Designing an antibody Fv against a Pop8-like protein

The target was the Ribonucleases P/MRP subunit Pop8-like domain-containing protein from Entelegynae: MSEVYYTDNYYMDIRLDFGEQYGQTEIPMDVKKFKYAVFLALKTLHGDMGCSIPVDIFKYREKDRRAIIRIPSKQVTKVWSALTLFSLYDDLECTFKVYKATPVLSCLNLNSTMYNHKEQDKCMEE

The starting antibody had these VH and VL sequences: VH: QVQLVQSGAEVKKPGASVKVSCKASGYTFTNYNIHWVRQAPGQGLEWMGYIKTKSGETKYNEKFKGKATMTSDTSASTAYMELSSLRSDDTAVYYCARLPNYPYSSRAYWGQGTTVTVSS VL: DIVMTQSPSTLSASVGDRVTITCKASQSIDKYLAWYQQKPGKAPKLLISDAKYLRSGVPSRFSGSGSGTEFTLTISSLQPDDFATYFCQQYEDELYTFGQGTKLEIK

Co-folded model of the target and the binder:
């Protein structure tokens, strides 16, 4: 029974796109790089408070940098705004696209890679 | 356009010190570490250490502890490396650089190099 | 410290040749290896990051492969601009290390 998911967590379906000017250049982003991009978005808009927001990567597809992320329900607005405003990763112009945000998760078909929360516990500096 | 521009060549006598500057532009200085790399004449590249530009925290190659001191000035977007008690075998080109740092960055940018010549 | 050993130290080749440079790590560095090209009097230029990912503006004749402890840089058809010194560099550990370099000379 998934009773608790409505009150504790939110799930967001997101994708990271890079500018069309890079279309001929390979931009490899495994799940660790993708999670860092999410943290950088949070740090950029919200500073140290943004670094403390826990983010789990539930599913990640490297081919198109598409993910389902899990965040605390009370932080949805902060996370959504940070992703929407984020425009620069590793000196590359970029945009997050948010397709859906929902408190309900269909867990049965997900193969997610859970990222170590170590970077979340300290503000990510290079 | 990320750029790292270093101070000019230096000629020093043994026992002196030298401070090399590295001015960054085209990116947010405090988001990335600055590394220093030595290349003696006709030799390969030797990593000296880095400074975390936001915090000032440093990590040194053991060979250069006590010889090199790395600092930064965030208001000027500039990193510095000071060499003390110079000897003739400190003659080299010294580079500042941003280097790849997984998973944070896969890019590298190098300063033009600063030649330090130590001779009597 | 992770020791990076390049071979060969010097390589003589002609325009049009296919060449391979090898870099071995003293312990696993997973994929965290970069390849640089350096011409005399110039700073190094990053060619490849994460063992195999070609950087923007680098000709497609350059390729990288390997993981763990053994890595290769391949130039499929040498051009005059490719005669330079090549370095590998690991960034798996906080103590970064470079290979000793491979000088690629015209035969």
């Amino acid at each position: 029974m998934s009773e608790v998911y409505y009150t504790d967590n939110y799930y967001m379906d997101i994708r990271l796109d890079f500018g069309e000017q890079y279309g001929q250049t390979e931009i490899p982003m495994d799940v660790k790089k993708f999670k860092y991009a999410v943290f950088l978005a949070l740090k950029t808009l919200h500073g140290d408070m943004g670094c403390s927001i826990p983010v789990d990567i539930f599913k990640y597809r490297e081919k198109d940098r598409r993910a389902i992320i899990r965040i605390p329900s009370k932080q949805v607005t902060k996370v959504w705004s940070a992703l929407t405003l984020f425009s620069l990763y590793d000196d590359l112009e970029c945009t997050f696209k948010v397709y859906k945000a929902t408190p309900v998760l269909s867990c049965l078909n997900l193969n997610s890679t859970m990222y170590n929360h170590k970077e979340q516990d300290k503000c990510m500096e290079e | 356009q990320v750029q790292l521009v270093q101070s000019g060549a230096e000629v020093k006598k043994p026992g002196a010190s030298v401070k090399v500057s590295c001015k960054a532009s085209g990116y947010t200085f405090t988001n990335y570490n600055i590394h220093w790399v030595r290349q003696a004449p006709g030799q390969g590249l030797e990593w000296m250490g880095y400074i975390k530009t936001k915090s000032g925290e440093t990590k040194y190659n053991e060979k250069f502890k006590g010889k090199a001191t790395m600092t930064s000035d965030t208001s000027a977007s500039t990193a510095y490396m000071e060499l003390s008690s110079l000897r003739s075998d400190d003659t080299a080109v010294y580079y500042c650089a941003r280097l790849p740092n997984y998973p944070y960055s896969s890019r590298a940018y190098w300063g033009q190099g600063t030649t330090v010549t130590v001779s009597s | 410290d992770i020791v990076m050993t390049q071979s060969p130290s010097t390589l003589s080749a002609s325009v049009g040749d296919r060449v391979t440079i090898t870099c071995k790590a003293s312990q696993s560095i997973d994929k965290y290896l970069a390849w640089y090209q350096q011409k005399p009097g110039k700073a190094p230029k990053l060619l490849i990051s994460d063992a195999k990912y070609l950087r923007s503006g680098v000709p497609s004749r350059f390729s990288g492969s390997g993981s763990g402890t053994e890595f290769t840089l391949t130039i499929s058809s040498l051009q005059p601009d490719d005669f330079a010194t090549y370095f590998c560099q690991q960034y798996e550990d906080e103590l970064y290390t470079f290979g000793q370099g491979t000088k690629l000379e015209i035969k």

The target site combined a helical face, carrying K32, K33, Y36, L40 and K43, with loops rich in acidic residues, including E26, D30, D90, D91 and E126. Antibody residues are marked VH or VL throughout, and unmarked residues belong to the target. Numbering is sequential along each chain. All structures and binding effects described here were predicted by a model, so experiments might give different answers.

1. The first variant was VH Y32R + K54Y + Y104F + S105N. Originally, VH Y32 lay against E126, VH K54 sat near the like-charged K43, VH Y104 touched Y36, M124 and E126, and VH S105 hydrogen-bonded to D90. The variant came out far behind the starting design in the prediction. It could not be placed reliably on the target, so the contacts could not show which replacement was responsible.

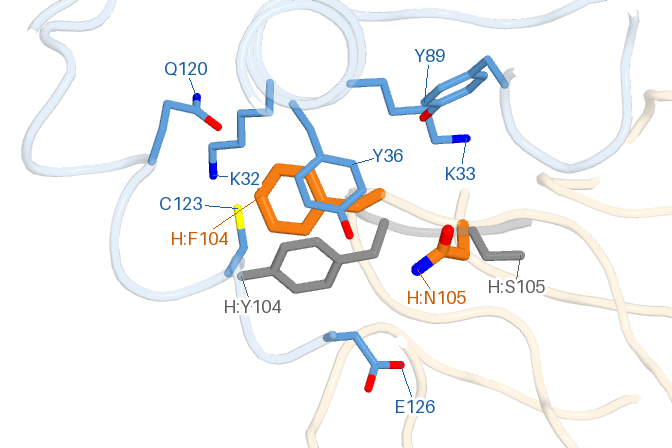
VH Y104F + S105N near Y36, Y89 and E126, with old side chains in gray, new ones in orange and target residues in blue. Each close-up shows one of several predicted models, with close polar atoms joined by dashes; the discussion ignores those that don't recur across predictions.

2. VH Y32H + N101T + Y102F also began from the starting design. VH Y32 and VH N101 had rested against E126, while VH Y102 had hydrogen-bonded to D30 and touched K32 and K33. The modelled interaction got stronger, making this the best design so far. The antibody shifted: VH H32 met D90 and hydrogen-bonded to D91, VH T101 had no steady partner, and VH F102 leaned on K32. Elsewhere, VH R98 gained a salt bridge to D90 and VH Y104 reached L40, while VH N33 let go of E126. Closer engagement of D90 and D91 may have outweighed the losses.

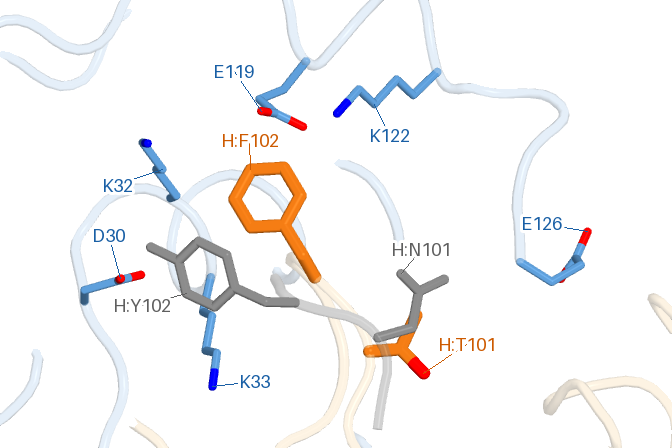
VH N101T + Y102F, shown with D30, K32, K33 and E126.

3. Next came VH P103K + R107T + Y109L, all in the third VH binding loop. The old residues had touched Y36, D90 and, marginally, D91, respectively. The predicted effect was strongly negative, and the variant was dropped. No dependable binding geometry emerged. Adding a lysine near K32 and K33 while removing an arginine beside D90 may have worsened the charge match.

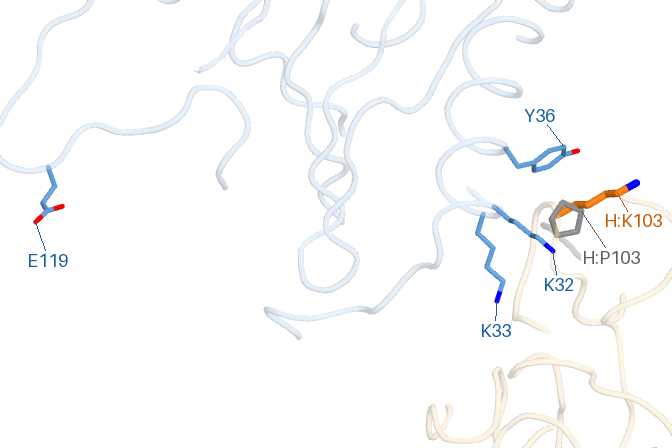
VH P103K, shown with K32, K33 and Y36.

4. VH P103L + VL K31Y + VL Y53L + VL R55Y altered both chains. VH P103 had rested on Y36, and VL K31 had formed a salt bridge with D30. VL Y53 had covered E26 and P28 and hydrogen-bonded to E62, while VL R55 had grazed P28. Predicted affinity was much lower, so none of these was kept. The complex was too uncertain to interpret, although tyrosine could not have preserved the salt bridge, nor leucine the side-chain hydrogen bond.

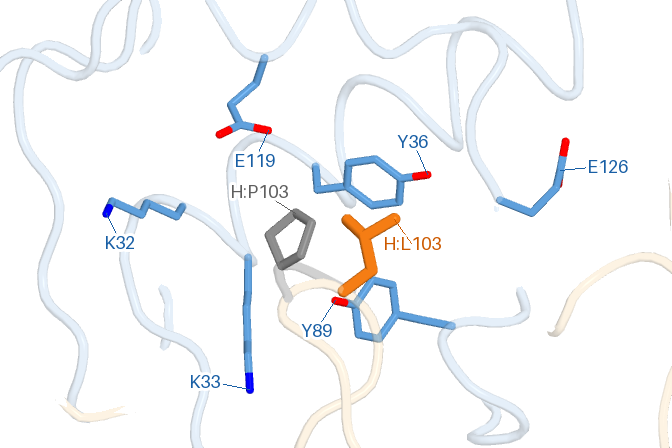
VH P103L laid onto the earlier design's pose, near K32, K33 and Y36.

5. In VH N31R + VH K54E + VH P103T + VL L95P, only VH P103 had held a steady target contact, with Y36. The combination was predicted to be beneficial and was carried forward whole. VH R31 hydrogen-bonded to T44 and the L88 backbone, and VH E54 formed a salt bridge with K43. VH T103 only brushed the target, and VL P95 made no lasting contact. The VH F102 backbone gained a hydrogen bond to K33, while those from VH H32 to D91 and VH S106 to K33 disappeared. The new polar links to the helix were a plausible source of the gain, but no replacement was tested alone.

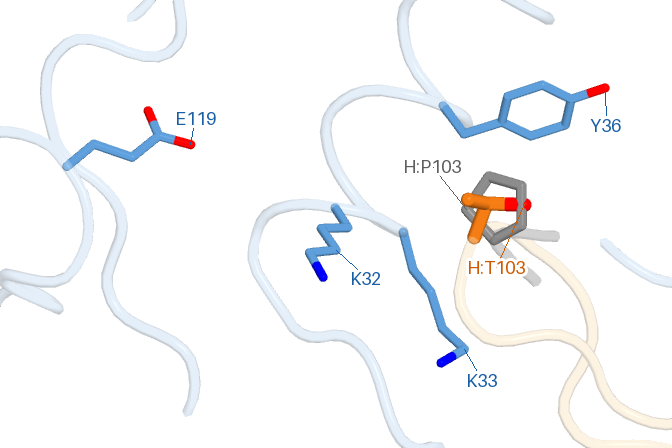
VH P103T, shown with K32, K33 and Y36.

6. VH R107L replaced an arginine that lay against D90. The modelled interaction got weaker, and arginine stayed. Leucine still touched D90, but the bond between the VH F102 backbone and K33 was lost. A positive, polar side chain probably suited this acidic loop better than a hydrocarbon did.

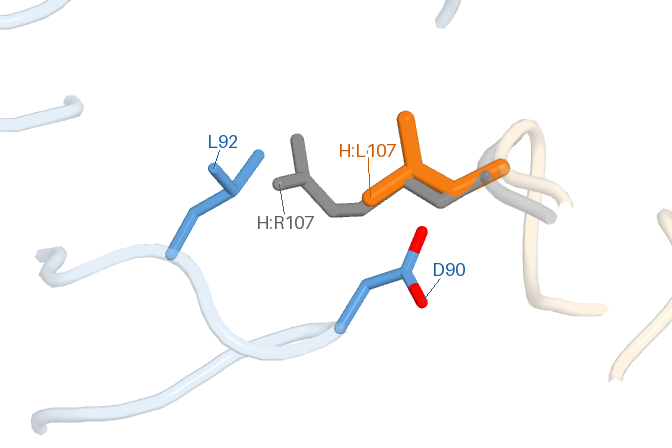
VH R107L beside D90 and L92.

7. VH F102A removed the ring from a residue whose backbone hydrogen-bonded to K33. This variant came out ahead in the prediction and became the best design so far. Alanine preserved the bond, and the only new feature was a seemingly unfavorable approach of VL D50 to D30. The contacts did not explain the gain, though they suggested that the ring was dispensable.

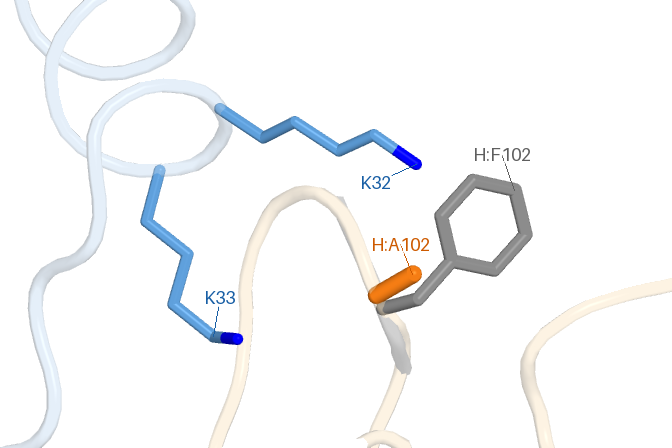
VH F102A beside K32 and K33.

8. VH T101G + VL Y32T + VL S56G shortened each side chain involved. By this stage VH T101 hydrogen-bonded to E126, VL Y32 hydrogen-bonded to D30 and touched K32, and VL S56 skimmed T25. The set was predicted to be deleterious and was discarded. VH G101 only grazed K33, neither new VL residue held a contact, and VH S106 and VH R107 lost interactions with D90. The smaller residues probably could not reach their former polar partners.

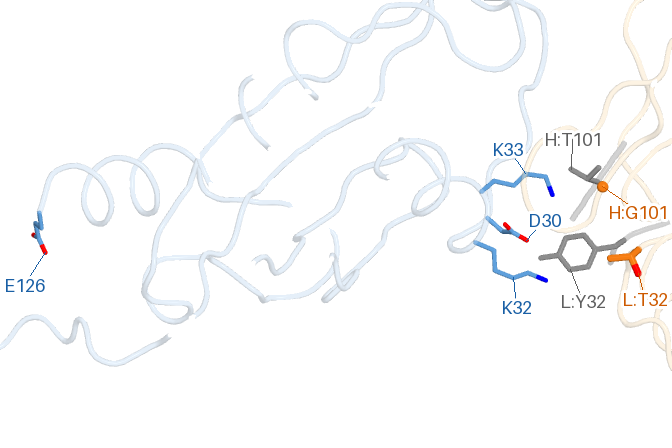
VH T101G + VL Y32T, shown with D30, K32, K33 and E126.

9. VL D50S changed an aspartate that touched P28 and formed a salt bridge with K33, but also sat near the like-charged D30. Predicted affinity was lower, so aspartate remained. Serine found no steady partner and VH S106 lost contact with P28, although the VH T101 backbone gained a bond to K33. The salt bridge and packing were apparently worth more than relief from repulsion.

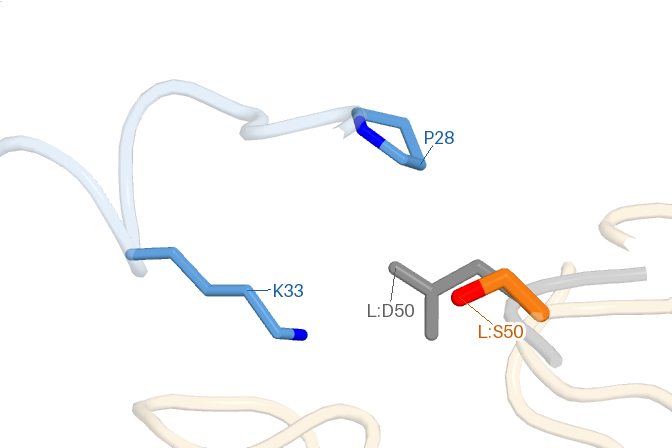
VL D50S beside P28 and K33.

10. VH T28I replaced a threonine with no consistent target contact. The predicted effect was positive, and isoleucine was kept. It made only glancing contact with L88, but VH R31 settled against L40 and renewed its hydrogen bond to T44, and VH R107 gained a salt bridge with D91. The benefit may therefore have been indirect, through better seating of other residues.

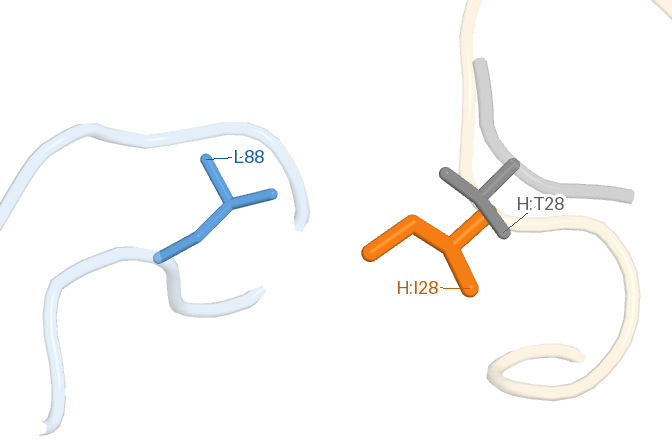
VH T28I beside L88.

11. VH S105I exchanged a serine hydrogen-bonded to D90 for a larger, nonpolar residue. The modelled interaction got much weaker, and serine was retained. Isoleucine nestled against I27, Y89 and L92 and bonded to D90 through its backbone. However, neighboring VH Y104 lost its hydrogen bonds to Y89 and D90, and VH R31 left L40. The added bulk seemed to disturb a polar network that mattered more than the new packing.

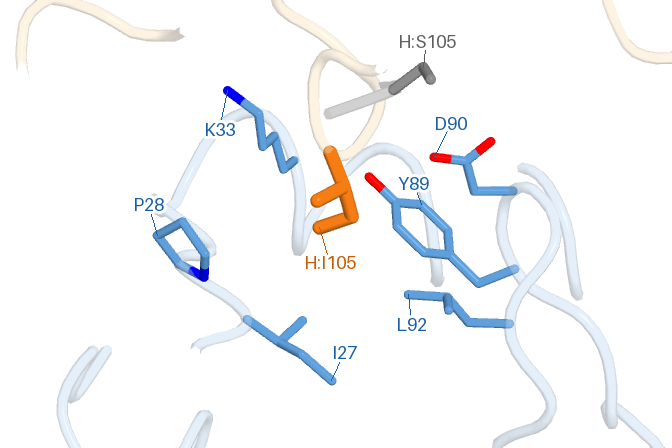
VH S105I, shown with I27, Y89, D90 and L92.

12. The next variant was VH Y27W + VH R98H + VL Y53R. VH Y27 had brushed D91, VH R98 had formed salt bridges with D90 and D91, and VL Y53 had engaged E26, P28 and E62. It fell far behind the best design so far in the prediction. VH W27 remained peripheral, VH H98 scarcely reached D90, and VL R53 kept only P28. VH R107 also lost its bridge to D91. Reduced charge pairing with the acidic loop was a likely cause, though the VL replacement may have contributed.

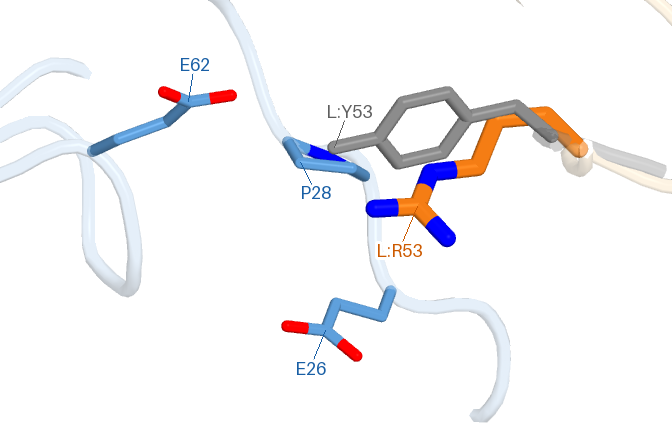
VL Y53R, shown with E26, P28 and E62.

13. Before VH S55N + S106E + R107S, VH S55 had grazed E125, VH S106 had touched P28 and bonded to D90 through its backbone, and VH R107 had touched D90 and paired with D91. The predicted effect was negative, and the variant was set aside. VH N55 had no stable contact, VH E106 kept the backbone bond and met K33, and VH S107 hydrogen-bonded to D90. Removing a positive charge and adding a negative one beside these aspartates probably hurt, consistent with VH R107L.

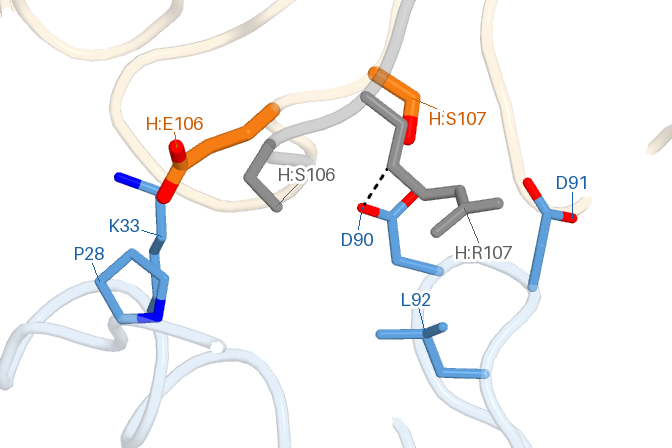
VH S106E + R107S, shown with P28, K33, D90 and D91.

14. VH R31S + VH Y104D + VH S105K + VL D50T spanned the site. VH R31 had contacted L40, T44 and L88, and VH Y104 had lain against Y36, L40, Y89 and D90. VH S105 had bonded to D90, and VL D50 had paired with K33. The combination was predicted to be strongly deleterious and was not kept. Its placement was unreliable, leaving the cause uncertain, but trading a central aromatic ring for a negative charge near D90 was plausibly costly.

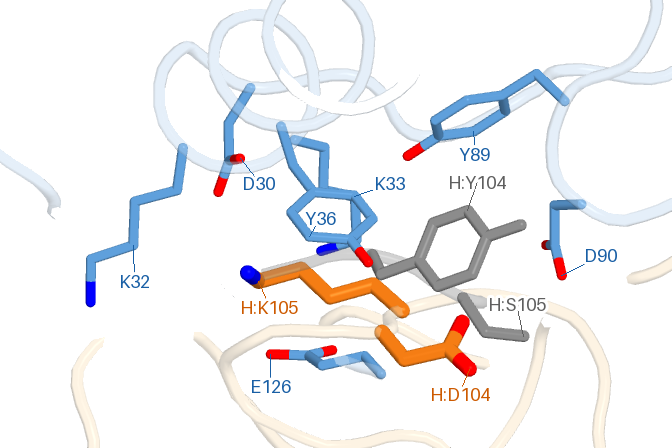
VH Y104D + S105K laid onto the earlier design's pose, near K33, Y36, Y89 and D90.

The best design overall was variant 10, which came out far ahead of the start in the prediction and had a confidently modelled interface. It carried VH T28I + N31R + Y32H + K54E + N101T + Y102A + P103T, together with VL L95P.

Its sequences were: VH: QVQLVQSGAEVKKPGASVKVSCKASGYIFTRHNIHWVRQAPGQGLEWMGYIKTESGETKYNEKFKGKATMTSDTSASTAYMELSSLRSDDTAVYYCARLPTATYSSRAYWGQGTTVTVSS VL: DIVMTQSPSTLSASVGDRVTITCKASQSIDKYLAWYQQKPGKAPKLLISDAKYLRSGVPSRFSGSGSGTEFTLTISSLQPDDFATYFCQQYEDEPYTFGQGTKLEIK

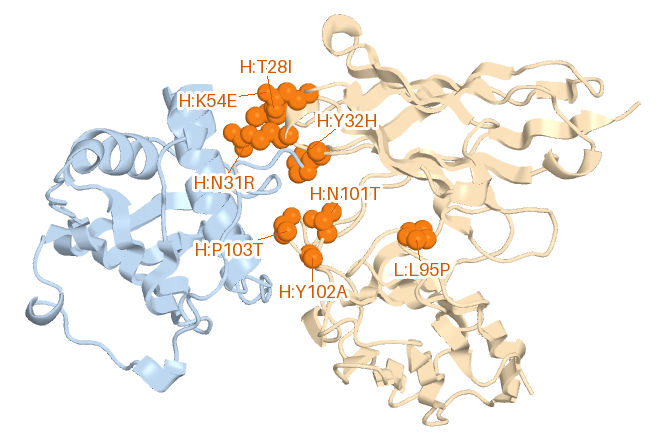
The whole final complex, with the target in pale blue, the antibody in pale orange and side chains that differ from the start as orange spheres.

For this target, the predictions favored a binder centered on the Y89–D91 loop. That meant positive side chains at VH 98 and VH 107 to pair with the aspartates, a small hydrogen-bonding residue at VH 105, and a tyrosine at VH 104 linking the loop to Y36 and L40. Along the helix, the favored design offered arginine at VH 31 for T44 and glutamate at VH 54 for K43. Alanine was preferred to phenylalanine at VH 102, where the backbone made the contact, and isoleucine to threonine at VH 28, near L88. Threonines at VH 101 and VH 103 bonded to E126. Across the site, VL D50 paired with K33, VL K31 and VL Y32 held D30, and VL Y53 covered E26 and P28 while bonding to E62.

Single replacements supported the preferences at VH 28, 102, 105 and 107 and VL 50, while the rest were inferred from contacts and combined changes. The predictions argued against removing salt-bridge partners, adding acidic residues near D90, shortening side chains that reached polar partners, or putting bulk at VH 105, even where it added hydrophobic contact.